# Nanobody mutations against a Uma2 family endonuclease

The nanobody covered a mixed surface on a Uma2 family endonuclease from Streptomycetaceae, where helices, strands and loops formed a hydrophobic patch bordered by acidic side chains.

Target sequence: MSLAQVEVPQRTGISQPWTVEQVLRMPDDAEQRTELVGGSLLMSPSPGLPHQMASRRLANRLESAAAAAGFPIVVYEAVNVVFADSLLIPDIVLVDDLAASDEDGRAVPAEAVLLAVEIASPSNRANDVTVKPAIYAAAGIPWYWRLDMRPAPKLVISELEAGRYVERSVAPAGKDTSWEEPFPMTLNPLELLRLR

Starting nanobody: QVQLQESGGGLVQAGGSLRLSCAASGSTIRYYNMGWYRQAPGKEREQVAGIFRDGSTNYADSVKGRFTISRDNDTVYLQMNSLKPEDTAVYYCAAWRPGLRPTEENAYYWGQGTQVTVSS

Predicted complex (target, then binder):
Amino acid sequence: MSLAQVEVPQRTGISQPWTVEQVLRMPDDAEQRTELVGGSLLMSPSPGLPHQMASRRLANRLESAAAAAGFPIVVYEAVNVVFADSLLIPDIVLVDDLAASDEDGRAVPAEAVLLAVEIASPSNRANDVTVKPAIYAAAGIPWYWRLDMRPAPKLVISELEAGRYVERSVAPAGKDTSWEEPFPMTLNPLELLRLR
Amino acid sequence: QVQLQESGGGLVQAGGSLRLSCAASGSTIRYYNMGWYRQAPGKEREQVAGIFRDGSTNYADSVKGRFTISRDNDTVYLQMNSLKPEDTAVYYCAAWRPGLRPTEENAYYWGQGTQVTVSS
Repeated sequence: MSLAQVEVPQRTGISQPWTVEQVLRMPDDAEQRTELVGGSLLMSPSPGLPHQMASRRLANRLESAAAAAGFPIVVYEAVNVVFADSLLIPDIVLVDDLAASDEDGRAVPAEAVLLAVEIASPSNRANDVTVKPAIYAAAGIPWYWRLDMRPAPKLVISELEAGRYVERSVAPAGKDTSWEEPFPMTLNPLELLRLR
Repeated sequence: QVQLQESGGGLVQAGGSLRLSCAASGSTIRYYNMGWYRQAPGKEREQVAGIFRDGSTNYADSVKGRFTISRDNDTVYLQMNSLKPEDTAVYYCAAWRPGLRPTEENAYYWGQGTQVTVSS
């Protein structure tokens, strides 16, 4: 697991937790993402090329399927999502389009998120399968998807039920898999990584 | 297009019970926060109960312990026990799109209402 260990300048007290507002005011860093997990900073490197390609293609598929179903959402990649004591950057989120109409917004509230997607890498798998889903579930996000990239792309589709995510479907590489919720969609995950 | 339809209203003696239902149509309704409002003659509409997509609930002080809100995917229920004459009102089902604060002004969809009359 690769964790970013960059100390933030001007931090004055280790005994006081970081706040969402403090993290949102931090300068942008093109080489790293900064997330806030329960008052503690988590820094990670920017994603690599296969991750970026899969993210764009999956986001495009989600947008097309939602539009076809008349589902009133906006799809964001790598946007700040605000939780009670955390600020996370899911790889993809589907957000209610009324909540997305704040043209001055720099983050979306977790209450407006209908689906959070994590594209797992070998170096960050524990965060993608344990820490982030627990925060998403506590915030009431109805759907959580995980795209595992290795050894081949596999999409795991989970729905929130009684405070935890229950796996509803798995789309393995090499097969067209269809599901109806949150809206009808068909996917063969190999298509997310196809170069030709 | 979401449409909400209430049922289960009627006349009941004080101390009695009624169960209101709000049937919802539309593929996205299960993701909305839902609630019940009521309006007695000559009074402003007031919140009775709300249920959020995460299953959490809230209640007006005047109905706590007597009313219970619940839902399945397409239907919201209001179980009303120990009814009082003061509960006489038209009861409305309401829905809020995700991310909207569940205030009367932000309710995106409303039902037509169902009359509840509690006699002495």

Structures and binding changes were all computational predictions, and none was confirmed by measurement. Residues were numbered sequentially along each chain, without an antibody scheme.

At the start, binder Tyr31 in CDR1 lay on target Phe71, Leu114, Pro142 and Trp143, with binder Thr28 also against Phe71. Binder Arg30 (CDR1) and Arg97 (CDR3) formed salt bridges, while Arg53 (CDR2) hydrogen-bonded to the target's backbone. Each round mutated the current lead, the best design so far, and was compared with it.

## Round 1: p.Tyr108Ala

The CDR3 mutation p.Tyr108Ala gave a predicted gain and became the current lead. Binder Tyr108 had rested against target Leu98, whereas alanine made no lasting contact. The ring was evidently dispensable, but the contacts did not explain why removing it helped.

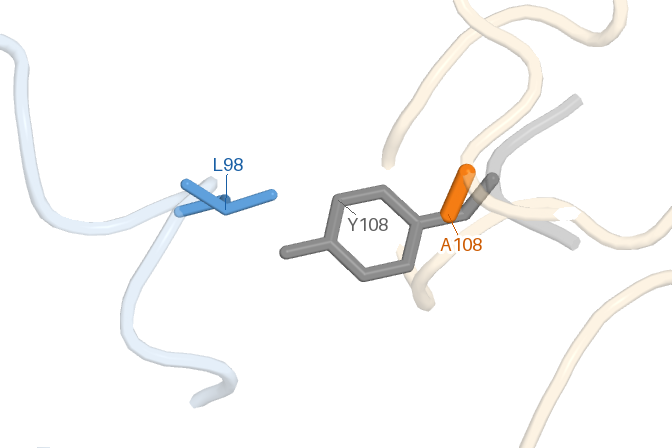
Close-up of p.Tyr108Ala beside target Leu98, with the old side chain gray, the new one orange and target residues blue. Here and below, any dashes link polar atoms that lie close in one sampled model; some don't hold up in repeat predictions, and the text doesn't count them.

## Round 2: p.Leu100Gly

With p.Leu100Gly in CDR3, predicted binding was sharply reduced, and the variant was dropped. Binder Leu100 had only grazed target Leu98, yet the glycine variant could not be placed reliably. So small a contact hardly explained this; glycine's backbone freedom may have loosened the loop.

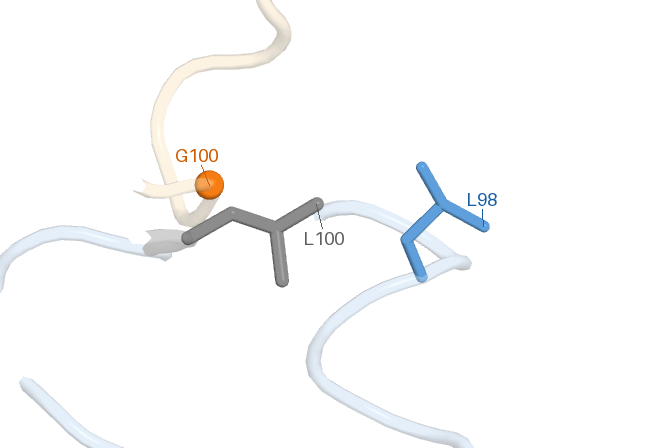
Close-up of p.Leu100Gly with target Leu98.

## Round 3: p.Thr28Asn, p.Tyr31Trp, p.Arg53Lys, p.Gly99Arg

Together, p.Thr28Asn, p.Tyr31Trp, p.Arg53Lys and p.Gly99Arg caused a large predicted loss and were discarded. No convincing binding mode remained. Binder Thr28 and Tyr31 had covered the hydrophobic patch, Arg53 had hydrogen-bonded to the backbone of target Ala110, Glu111, Val113 and Gly140, and Gly99 had brushed target Glu111 and Ala112. Tryptophan may have crowded the patch, and lysine offered fewer hydrogen-bond donors, but no single mutation could be blamed.

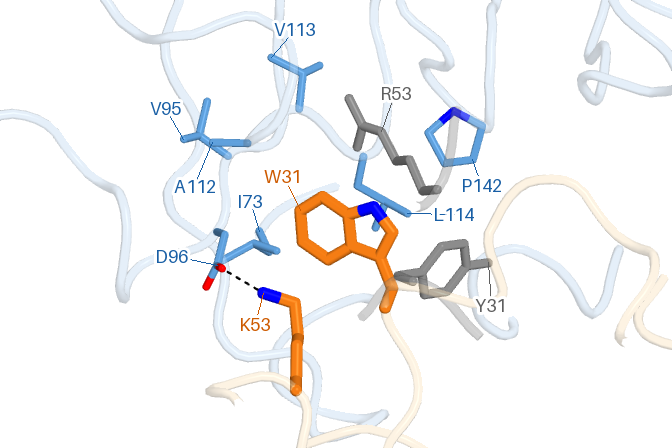
Close-up of p.Tyr31Trp and p.Arg53Lys with target Asp96, Val113, Leu114 and Pro142.

## Round 4: p.Asp54Asn, p.Leu100Gly, p.Thr103Ser, p.Asn106Gly

A large predicted loss followed p.Asp54Asn in CDR2 with p.Leu100Gly, p.Thr103Ser and p.Asn106Gly in CDR3, so the lead stood. The variant had no dependable placement. Binder Asp54 and Leu100 had only skimmed target Ala139 and Leu98, respectively, and the other two had no persistent contacts. Because p.Leu100Gly alone had done similar damage, little could be inferred about its companions.

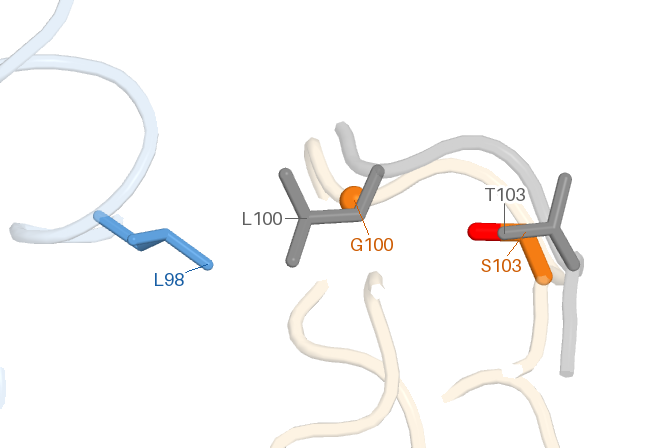
Close-up of p.Leu100Gly and p.Thr103Ser with target Leu98.

## Round 5: p.Gly99Lys

The CDR3 mutation p.Gly99Lys reduced predicted binding and was not kept. Binder Gly99 had sat lightly against target Glu111 and Ala112. With lysine, the nanobody bound in a different orientation, and the new residue merely brushed target Gly70. Despite the acidic neighborhood, the original arrangement may have lacked room for a long side chain.

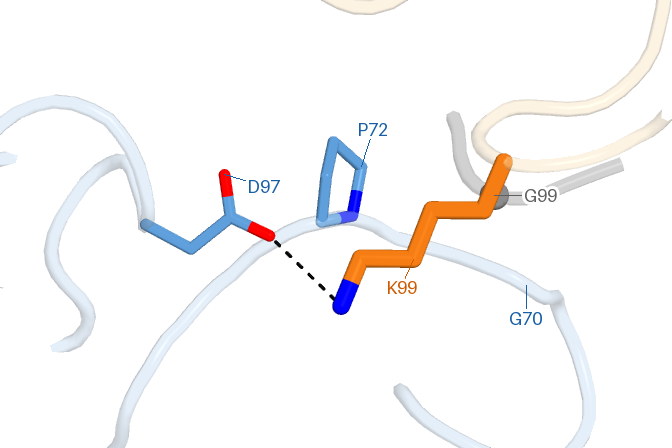
Close-up of p.Gly99Lys with target Gly70, Pro72 and Asp97, the old binder laid onto the new pose.

## Round 6: p.Arg97Leu, p.Pro98Met, p.Gly99Thr, p.Leu100Thr

Rewriting CDR3 with p.Arg97Leu, p.Pro98Met, p.Gly99Thr and p.Leu100Thr greatly reduced predicted binding, and the lead was retained. No trustworthy complex emerged. Binder Arg97 had formed salt bridges with target Asp96 and Asp97, which leucine could not supply, and binder Pro98 had lain against target Asp96 and Leu114. The other two residues had made only glancing contacts. Lost charge pairing was a plausible cause, though it was not isolated.

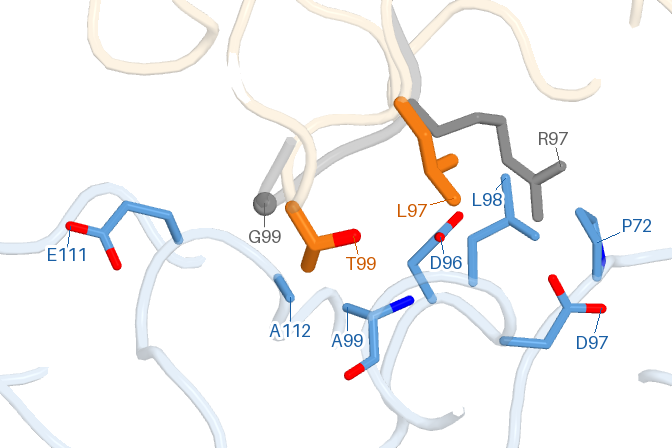
Close-up of p.Arg97Leu and p.Gly99Thr with target Pro72, Asp96, Asp97 and Glu111, the variant laid onto the earlier pose.

## Round 7: p.Arg53Tyr, p.Pro98Arg

Pairing p.Arg53Tyr with p.Pro98Arg produced a large predicted loss, and neither was adopted. Binder Tyr53 leaned on target Pro142 without arginine's backbone hydrogen bonds. The new binder Arg98 took over those to target Glu111, Val113 and Gly140, giving up proline's contacts with Asp96 and Leu114.

The nanobody shifted: its Ser27 and Thr28 gained contacts with target Phe71 and Pro72, respectively, but its Arg97 left Pro72 and lost the Asp96 salt bridge. Reaching those backbone groups from CDR3 apparently cost more than it returned.

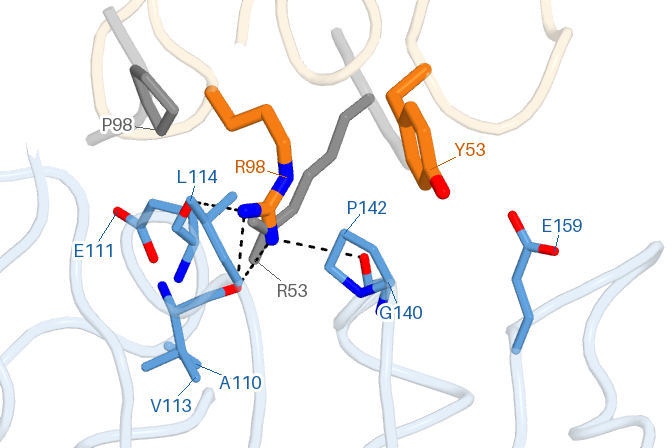
Close-up of p.Pro98Arg and p.Arg53Tyr with target Glu111, Val113, Gly140 and Pro142.

## Round 8: p.Arg53Gln, p.Pro98Phe

Predicted binding was much reduced by p.Arg53Gln with p.Pro98Phe, leaving the lead in place. The variant found no credible position on the target. Glutamine lacked the reach and charge of binder Arg53, and a rigid aromatic ring may have fitted poorly where binder Pro98 had met target Asp96 and Leu114. Either could have been responsible.

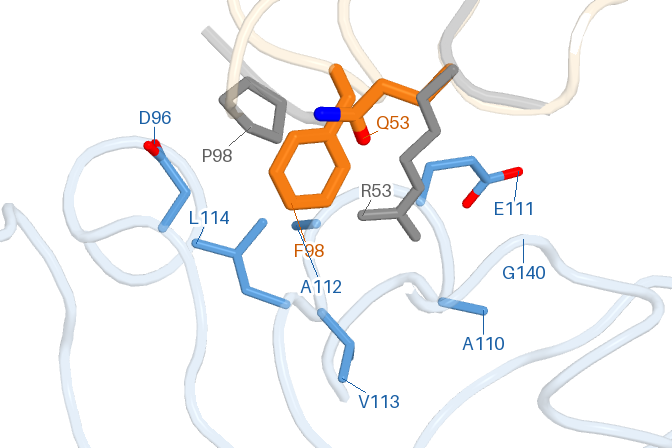
Close-up of p.Arg53Gln and p.Pro98Phe with target Asp96, Glu111, Leu114 and Gly140, the variant laid onto the earlier pose.

## Round 9: p.Pro98Leu, p.Pro102Met

The CDR3 pair p.Pro98Leu and p.Pro102Met improved predicted binding and became the current lead. Binder Leu98 kept proline's contacts with target Asp96 and Leu114 and added Ala112, while position 102 stayed clear of the target. Binder Tyr31 gained a hydrogen bond to target Glu181 and packing against Pro182, although binder Arg53 lost its hold on target Ala110 and Glu111. Fuller nonpolar packing at position 98 was a reasonable explanation, but neither mutation was tried alone.

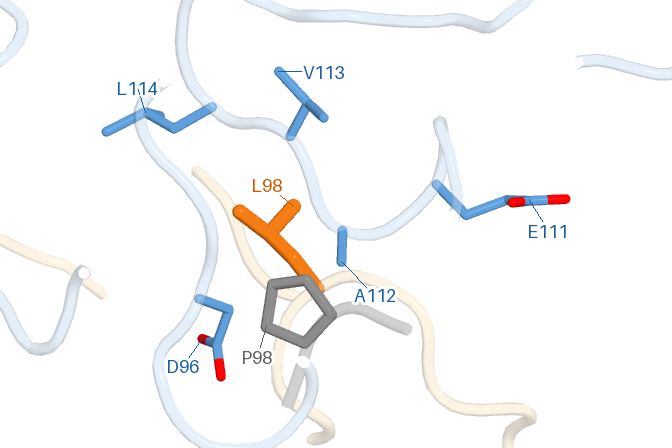
Close-up of p.Pro98Leu with target Asp96, Ala112 and Leu114.

## Round 10: p.Tyr31His, p.Leu98Gln

Combining p.Tyr31His and p.Leu98Gln brought a large predicted loss, and both were set aside. The complex could no longer be modelled with confidence. Binder Tyr31 and Leu98 had both covered target Leu114 and its neighbors, so two more polar replacements probably suited that patch poorly. Their separate effects remained unknown.

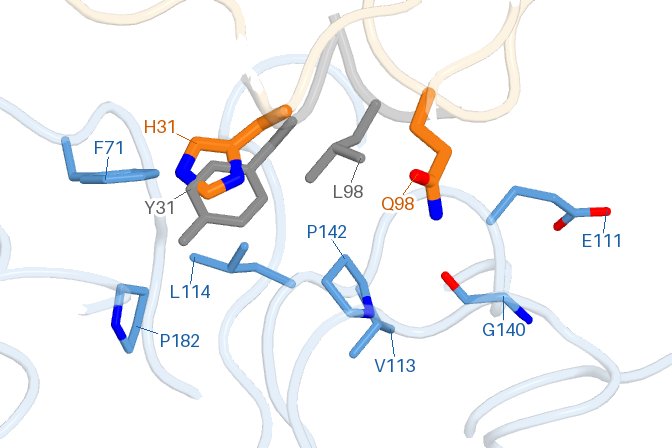
Close-up of p.Tyr31His and p.Leu98Gln with target Phe71, Leu114 and Pro142, the variant laid onto the earlier pose.

## Round 11: p.Arg53Met, p.Arg97Asn

With p.Arg53Met and p.Arg97Asn, predicted binding was heavily reduced, so the lead stayed. No reliable placement was found. By then binder Arg53 only rested on target Pro142. Binder Arg97 had done more, bridging to target Asp96 and Asp97, lying along Pro72 and Leu98, and hydrogen-bonding to the Pro72 backbone. Short, neutral asparagine was therefore the likelier cause, though this remained an inference.

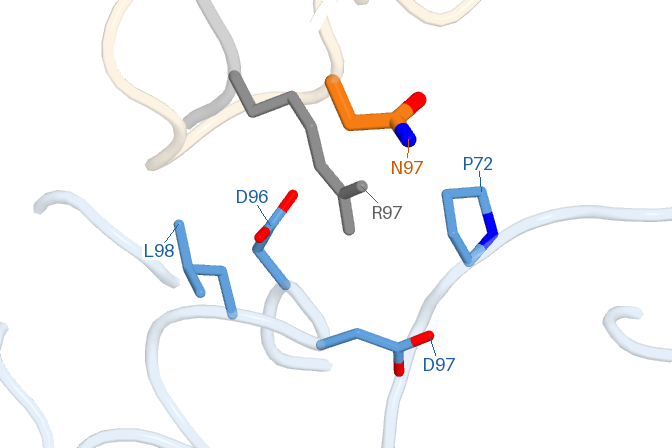
Close-up of p.Arg97Asn with target Pro72, Asp96, Asp97 and Leu98.

## Round 12: p.Tyr31Asp

On its own, p.Tyr31Asp caused a large predicted loss and was rejected. Binder Tyr31 had nestled among target Phe71, Leu114, Pro142, Trp143 and Pro182, hydrogen-bonding to Trp143 and Glu181. With aspartate, no convincing complex formed. Removing the ring and placing a negative charge on a hydrophobic patch near Glu181 probably both hurt.

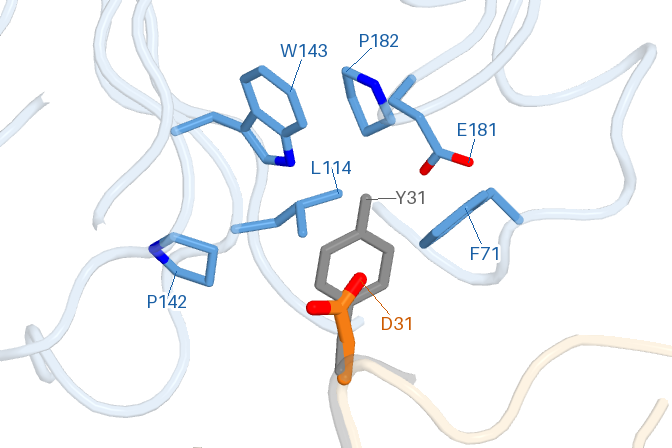
Close-up of p.Tyr31Asp with target Phe71, Leu114, Trp143 and Glu181, the variant laid onto the earlier pose.

## Round 13: p.Tyr31Lys, p.Arg97Gly

The mutations p.Tyr31Lys and p.Arg97Gly strongly reduced predicted binding and were not carried forward. The nanobody's position became uncertain. Lysine could not reproduce the flat face of binder Tyr31, and glycine offered nothing to target Asp96 and Asp97. With both central residues changed, their shares of the loss could not be separated.

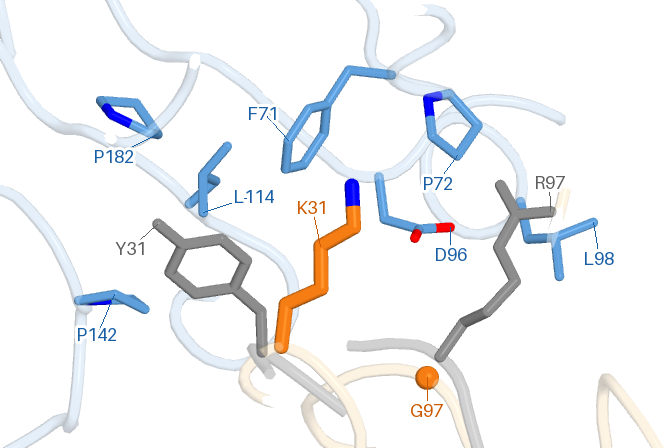
Close-up of p.Tyr31Lys and p.Arg97Gly with target Phe71, Pro72, Asp96 and Leu114, the variant laid onto the earlier pose.

## Round 14: p.Arg30Ile

A large predicted loss came with p.Arg30Ile in CDR1, and the lead was kept. Binder Arg30 had formed salt bridges with target Glu159 and Glu181. Isoleucine could pair with neither, and the variant had no dependable binding mode, suggesting that this charge helped anchor the nanobody.

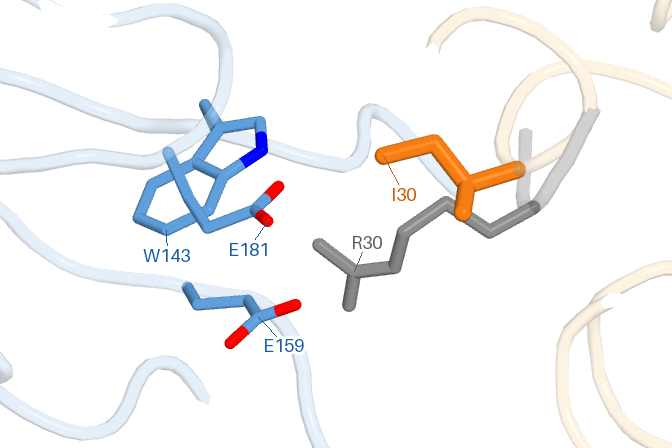
Close-up of p.Arg30Ile with target Trp143, Glu159 and Glu181, the variant laid onto the earlier pose.

## Round 15: p.Phe52Tyr, p.Asn58Val, p.Leu98Met, p.Leu100Ala

Together, p.Phe52Tyr, p.Asn58Val, p.Leu98Met and p.Leu100Ala yielded a predicted gain and became the current lead. Binder Met98 kept leucine's contacts, reached target Pro142 and hydrogen-bonded through its backbone to target Asp96. The two CDR2 positions made no lasting contact before or after. Binder Ala100 gave up the faint contact with target Leu98, and binder Tyr31 lost its bond to target Glu181. Flexible methionine may have fitted the patch better, but its contribution was not isolated.

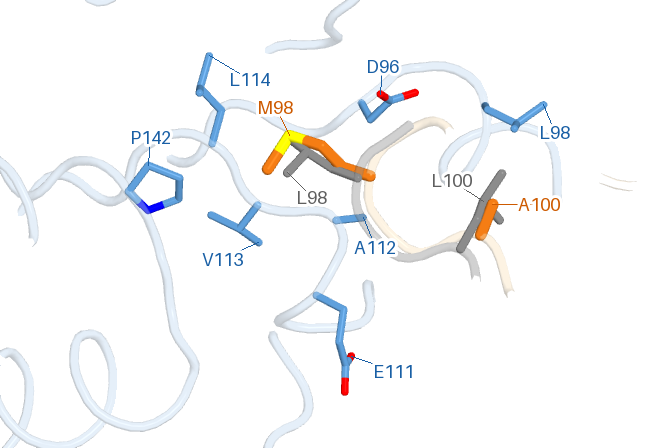
Close-up of p.Leu98Met and p.Leu100Ala with target Asp96, Leu98, Ala112, Leu114 and Pro142.

## The resulting design

The round 15 design was the best overall, with a confidently modelled interface and a large predicted gain over the start. It carried p.Phe52Tyr, p.Asn58Val, p.Pro98Met, p.Leu100Ala, p.Pro102Met and p.Tyr108Ala.

Final nanobody: QVQLQESGGGLVQAGGSLRLSCAASGSTIRYYNMGWYRQAPGKEREQVAGIYRDGSTVYADSVKGRFTISRDNDTVYLQMNSLKPEDTAVYYCAAWRMGARMTEENAAYWGQGTQVTVSS

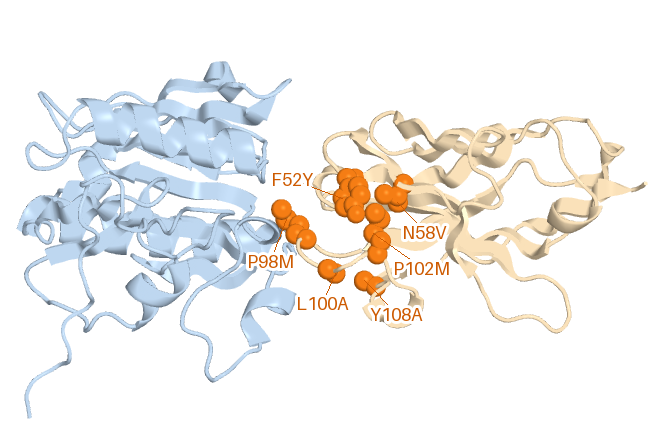
The whole final complex, with the target pale blue, the binder pale orange and side chains that differ from the start as orange spheres.

## What this target wanted from a binder

The predictions favored hydrophobic packing flanked by positive charges. Binder Tyr31 supplied a hydrogen-bonding aromatic side chain for target Phe71, Leu114, Pro142 and Trp143. The improved designs added leucine or methionine at binder position 98, against target Ala112 and Leu114. Binder Arg30 paired with target Glu159 and Glu181, and binder Arg97 with target Asp96 and Asp97.

At the edges, the predictions favored binder Gly99, whose backbone bonded to that of target Glu111 in the final model. Binder Arg53 bonded to the backbone of target Gly140, though it, like Arg97, was never mutated alone. Alanine sufficed at binder positions 100 and 108.

The predictions argued against aspartate at binder position 31, isoleucine at 30, lysine at 99 and glycine at 100. On evidence from combined mutations only, they also disfavored removing either of those other two arginines or placing a polar, charged or aromatic side chain at 98.